Side-chain changes in a minibinder directed at the kinase ThiD

The starting design is an 87-residue minibinder modelled against hydroxymethylpyrimidine phosphate kinase ThiD from Bacillales. The target sequence used here may represent only one domain of the enzyme. All structures and all effects on binding are evaluated by computation rather than measured.

Target sequence: MSLKKVLTIAGSDTSGGAGIQADLKTFQELGVYGMTALTTVVTMDPKNHWHHEVFPQPVELVEKQLETILSVGIDAMKTGMLGTVEIIELSARKIDEHKLDRVVIDCNGM

Starting binder sequence: QRRIRRRRRLSVTADDNAGPALALLRLAARMAQEIGEELGDDEKIVSVTVIYRRDDGTIDAVVVARTNKGNVWIFAFTVDADDLRRQ

The binder's second strand pairs with a target strand, forming backbone hydrogen bonds from binder V48, V50, Y52 and R54 to target C107, I105, V103 and D101, respectively. Along this strand, binder I51 rests on target V104, binder Y52 reaches target I95 and V103, and binder R53 lies near the similarly charged target R102.

The binder's first helix meets a neighbouring target helix. Binder P20 lies against target D96, while binder A21 contacts target A92 and I95 and hydrogen-bonds to D96 through its backbone. Binder L22 also touches target A92, and binder L25 reaches across to target I105. Each step below changes the binder and is compared with the current lead, the best design up to that point.

Step 1 introduces A21→N, which gives a large loss in predicted affinity. The variant has no reliable bound pose, so its contacts cannot be assigned. The original alanine sits against target A92 and I95, and the larger, polar amide of asparagine is probably a poor match for that close, nonpolar surface. The starting design remains the lead.

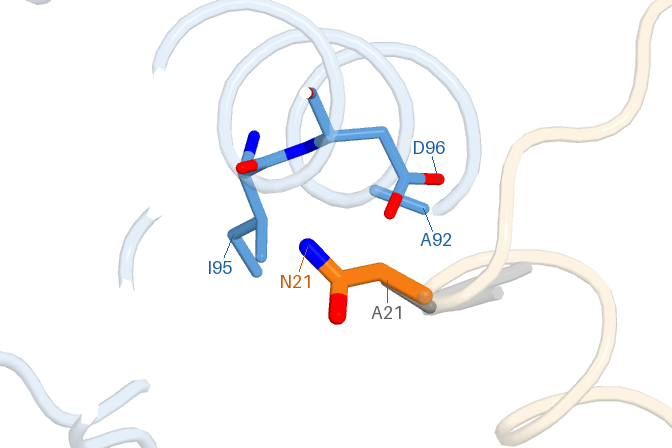
A21→N laid onto the earlier design's pose near target A92, I95 and D96, with the old side chain in gray, the new one in orange and target residues in blue. Dashes in these pictures mark polar contacts in a single prediction; the discussion ignores those that don't recur across predictions.

In step 2, A21→K/R54→S produces much looser predicted binding, again without a well-defined complex. Lysine puts a long, charged chain where alanine meets target A92 and I95, while serine shortens the strand residue that lies against target D101. Crowding at position 21 would be consistent with step 1, but the two effects cannot be separated. Neither change is kept.

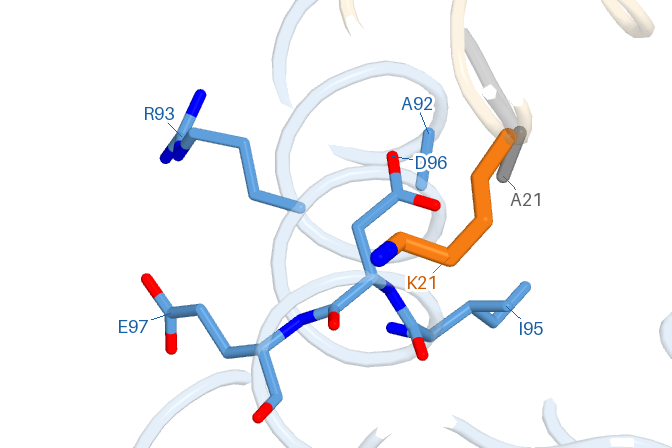
A21→K laid onto the earlier design's pose, with target A92, R93, I95, D96 and E97.

Step 3, P20→Q/L22→Y, is flagged as sharply down in computed affinity. No dependable pose emerges. The pair replaces the rigid proline beside target D96 with a flexible amide, and the leucine on target A92 with a bulky aromatic ring. Either could disturb the seating of the binder helix, and the lead is unchanged.

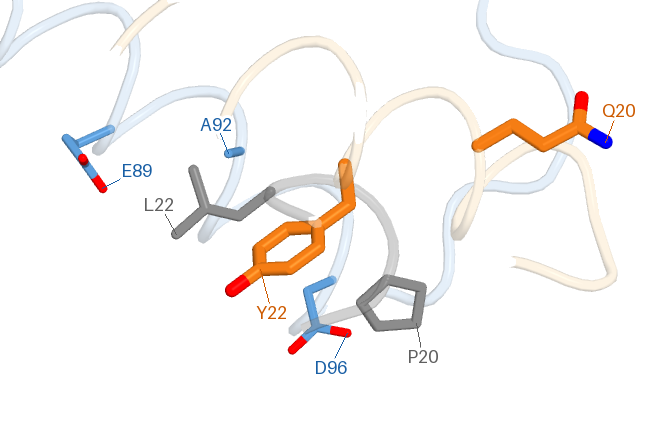
P20→Q and L22→Y with target E89, A92 and D96.

For step 4, the change is L25→R/V46→L and the predicted verdict is strongly destabilizing for binding. The variant cannot be placed on the target with confidence. Binder L25 originally lies against target I105, whereas binder V46 only grazes target N108. A charge introduced at a hydrophobic contact is the more obvious suspect, although arginine is not tested alone. Both changes are dropped.

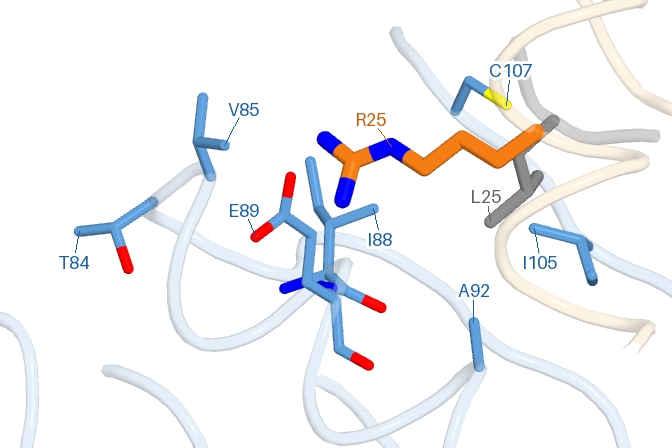
L25→R laid onto the earlier design's pose, with target residues including I88, A92, I105 and C107.

The step 5 variant, V48→R, shows a loss in predicted affinity. Arginine keeps the backbone pairing with target C107 and adds a side-chain hydrogen bond to the backbone of that residue. The contacts therefore do not explain the loss, though restraining and partly desolvating a long, charged chain may cost more than the bond returns. Valine is retained.

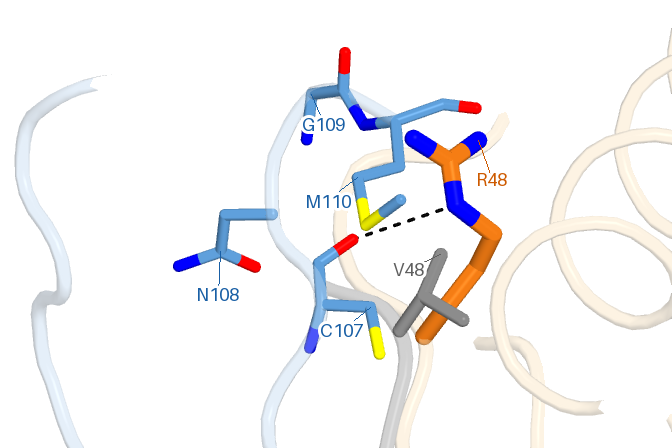
V48→R with target C107, N108, G109 and M110.

Step 6 tests P20→N, and the modelled binding is far looser than that of the lead. The pose becomes uncertain, leaving no identifiable replacement for the proline's contact with target D96. Proline restricts the backbone and often suits the beginning of a helix, so its shape or rigidity may help position this part of the binder. The change is discarded.

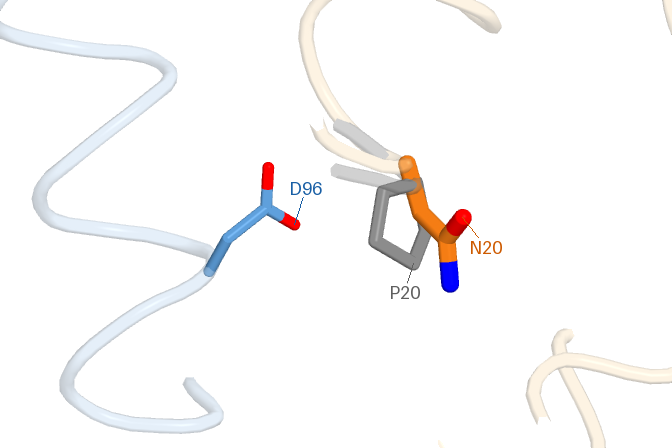
P20→N beside target D96.

At step 7, A21→T moves predicted affinity up. Threonine preserves the contacts with target A92 and I95 and the backbone hydrogen bond to target D96, and its hydroxyl adds a hydrogen bond to D96. Unlike asparagine or lysine, it offers a methyl group and a polar group on a compact branch, which plausibly suits this boundary between nonpolar and acidic surface.

The surrounding interface also adjusts. Binder V48 gains a backbone hydrogen bond to target N108, and binder R54 bonds to the backbone of target L100. Meanwhile, binder L22 loses contact with target A92, and binder Y52 with target I95. This variant becomes the current lead.

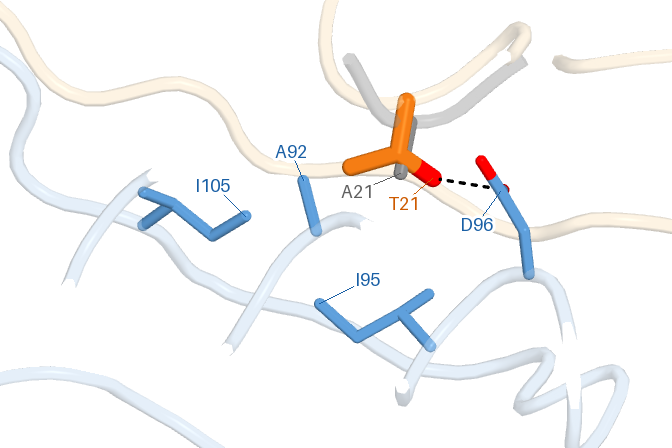
A21→T with target A92, I95, D96 and I105.

Step 8 combines L25→I/R54→N and is predicted to be stabilizing for binding. Isoleucine stays against target I105 but gives up the contact that leucine makes with target M110 in the lead. Asparagine keeps the backbone pairing and packing with target D101, while losing arginine's salt bridge to target D96 and its hydrogen bond to target L100. Elsewhere, binder L22 returns to target A92.

The lost contacts make the gain hard to explain, and neither change can be credited alone. The result does suggest that the salt bridge is dispensable. Both changes join T21 in the current lead.

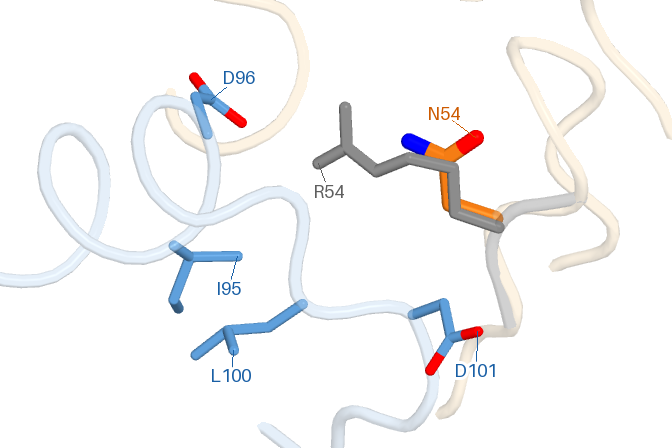
R54→N with target I95, D96, L100 and D101.

In step 9, P20→Q brings a drop in computed affinity. The proline's packing against target D96 gives way to a hydrogen bond from the glutamine backbone. As with asparagine in step 6, a flexible polar residue appears to be a poor substitute for the ring, although this variant still has a defined pose. Proline stays.

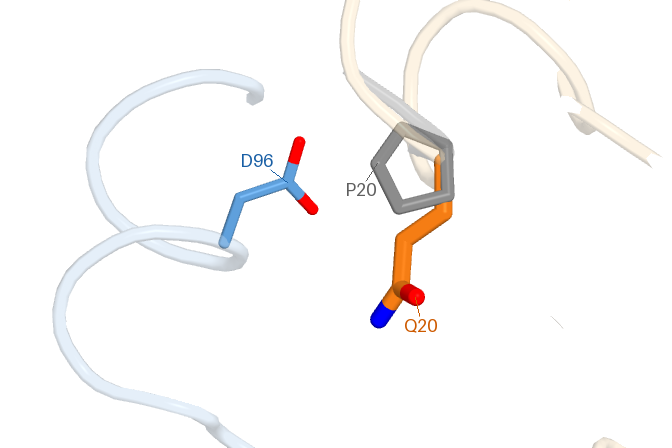
P20→Q beside target D96.

Step 10, L22→E/V50→I, yields looser predicted binding than the current lead. Binder L22 contacts target E89 and A92, but glutamate keeps only A92, possibly because it is repelled by E89. Isoleucine at position 50 maintains the backbone pairing with target I105 without adding packing, and binder V48 loses its side-chain contact with target C107. The loss cannot be divided between the changes, and neither is carried forward.

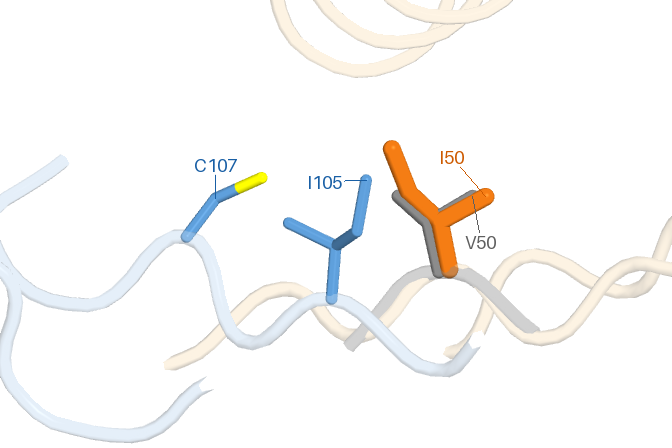
V50→I with target I105 and C107.

With K44→E in step 11, predicted affinity is essentially flat. This binder loop position makes no sustained contact with the target as either lysine or glutamate, which probably explains why reversing its charge matters so little. The lead keeps lysine.

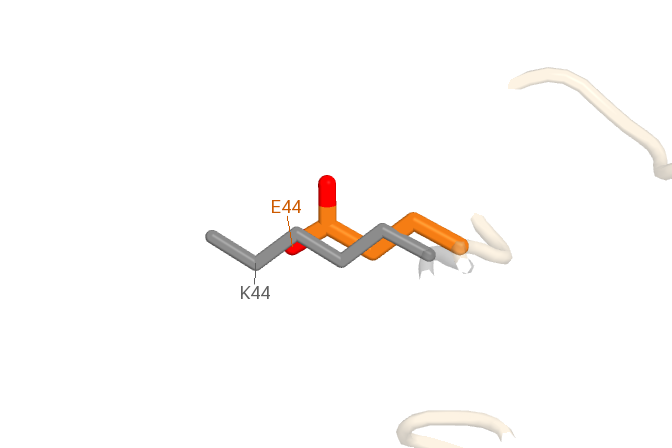
K44→E, with no target residue close enough to be drawn.

Step 12 makes the change R53→F, which is computed to be neutral for binding. Phenylalanine removes the positive charge next to target R102 and, like arginine, lies against that residue. Relieving the apparent repulsion brings no clear benefit, perhaps because solvent already screens the charges. Arginine remains in the lead.

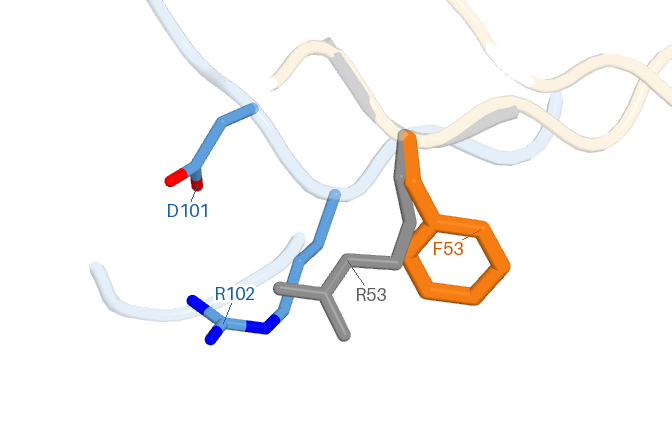
R53→F with target D101 and R102.

The step 13 variant, V48→A, shows no appreciable change in predicted affinity. Alanine loses valine's packing against target C107 but preserves the backbone pairing, and its backbone also bonds to target N108. Binder V50 additionally comes into contact with target I105. Together with step 5, this suggests that position 48 works mainly through its backbone and is better suited to a small side chain. The change is not adopted.

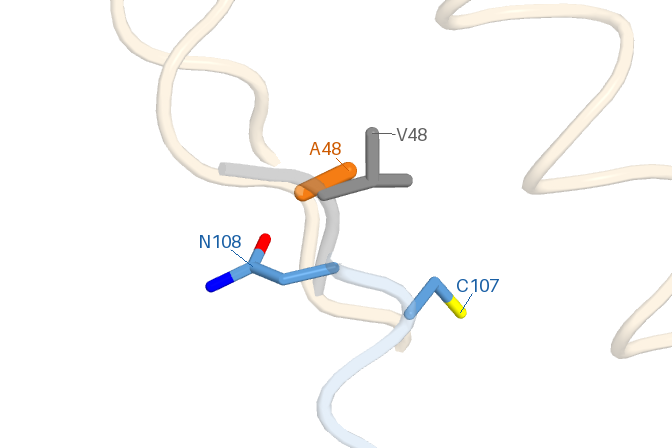
V48→A with target C107 and N108.

In step 14, Y52→H/N54→A results in looser modelled binding. Histidine holds the backbone pairing and packing with target V103 but loses tyrosine's contact with target I105. Alanine only brushes target L100 and D101, and the backbone pairing with D101 disappears. Binder V50 gains contact with target C107 and binder R53 forms a salt bridge with target D101, evidently without making up the difference. Reduced hydrophobic contact and a loosened strand end are both plausible causes, and the pair is rejected.

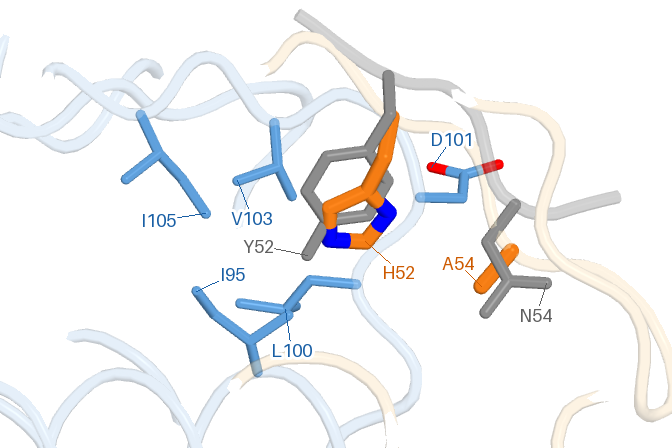
Y52→H and N54→A with target I95, L100, D101, V103 and I105.

Step 15 introduces I25→V, and computed affinity stays level. Valine retains the contact with target I105 and also touches target M110. The site thus seems to accept several branched hydrophobic side chains, with little dependence on the M110 contact. Isoleucine is kept.

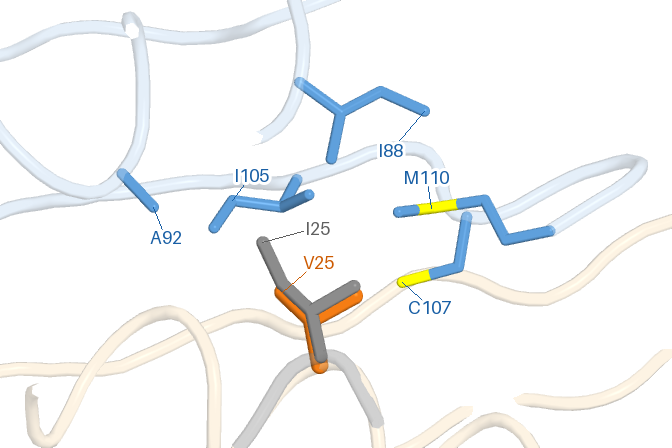
I25→V with target I88, A92, I105, C107 and M110.

For step 16, the change is V50→L and the predicted effect on binding is stabilizing. The backbone pairing with target I105 persists, and leucine now packs against that residue as well. Leucine branches farther from the backbone than valine or isoleucine, which may let it cover hydrophobic surface that they reach less readily. Isoleucine adds no such contact in step 10, although a second change complicates that comparison. The L50 variant becomes the current lead.

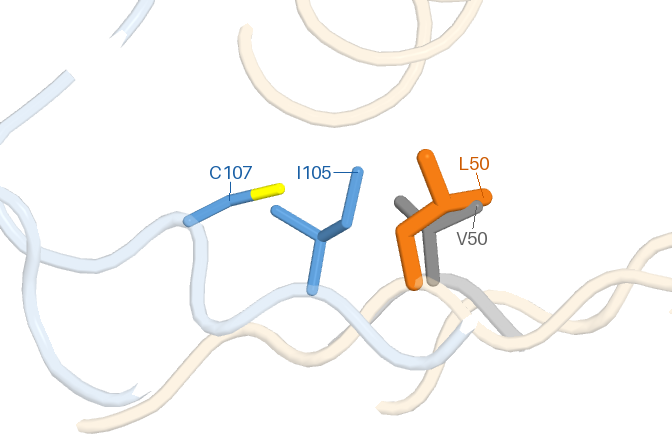
V50→L with target I105 and C107.

Step 17, Y52→L, gives about the same predicted affinity as the lead. Leucine loses tyrosine's packing on target V103 but keeps the backbone pairing there and extends it to target R102. Binder V46 gains a backbone hydrogen bond to target N108. Binder N54 exchanges its backbone pairing and packing with target D101 for a different hydrogen bond from its backbone to that residue. These shifts may offset one another, and tyrosine is retained.

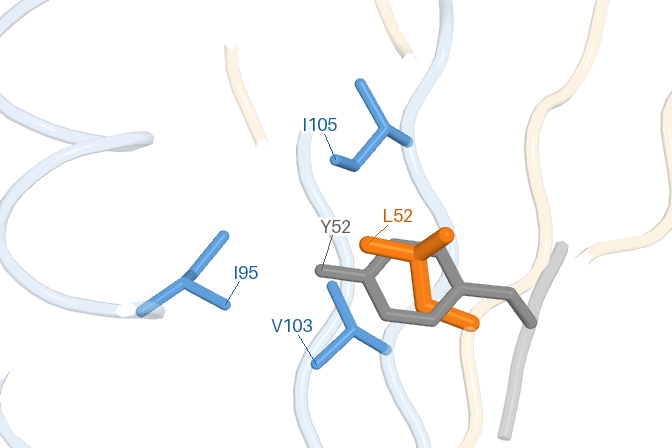
Y52→L with target I95, V103 and I105.

The best design overall is the step 16 variant, which carries A21→T/L25→I/V50→L/R54→N. Its modelled interface is well defined, and its predicted binding is far better than that of the starting design.

Final binder sequence: QRRIRRRRRLSVTADDNAGPTLALIRLAARMAQEIGEELGDDEKIVSVTLIYRNDDGTIDAVVVARTNKGNVWIFAFTVDADDLRRQ

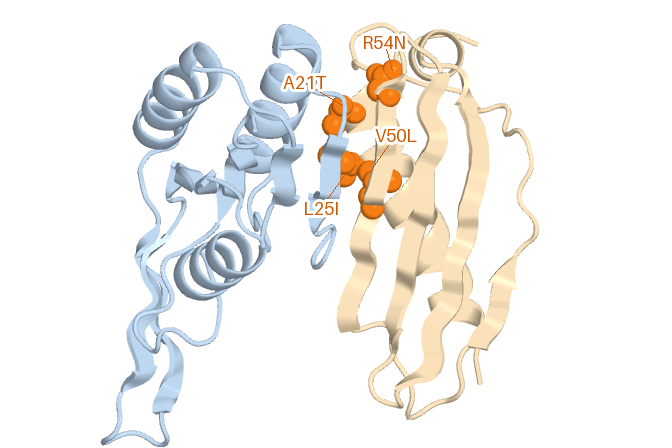
The final complex, with the target in pale blue, the binder in pale orange and the side chains that differ from the start as orange spheres.

For this target, the predictions favor a binder strand whose positions 48, 50, 52 and 54 pair with the backbone of target C107, I105, V103 and D101. They favor a small side chain at binder position 48 and leucine at 50 to cover target I105, while accepting tyrosine or leucine at 52 and asparagine at 54. On the binder helix, they favor proline at 20 against target D96 and threonine at 21, which combines packing on target A92 and I95 with a hydrogen bond to D96. Leucine at 22 and a branched hydrophobic residue at 25 complete the preferred surface.

The predictions argue against amide side chains at binder positions 20 and 21 and against arginine at 48. Less certainly, because these changes occur only in pairs, they disfavor lysine at 21, tyrosine or glutamate at 22, arginine at 25, and histidine at 52 together with alanine at 54. Changing the charge at binder position 44 or 53 has little computed effect, and an added hydrogen bond or salt bridge does not by itself assure tighter predicted binding.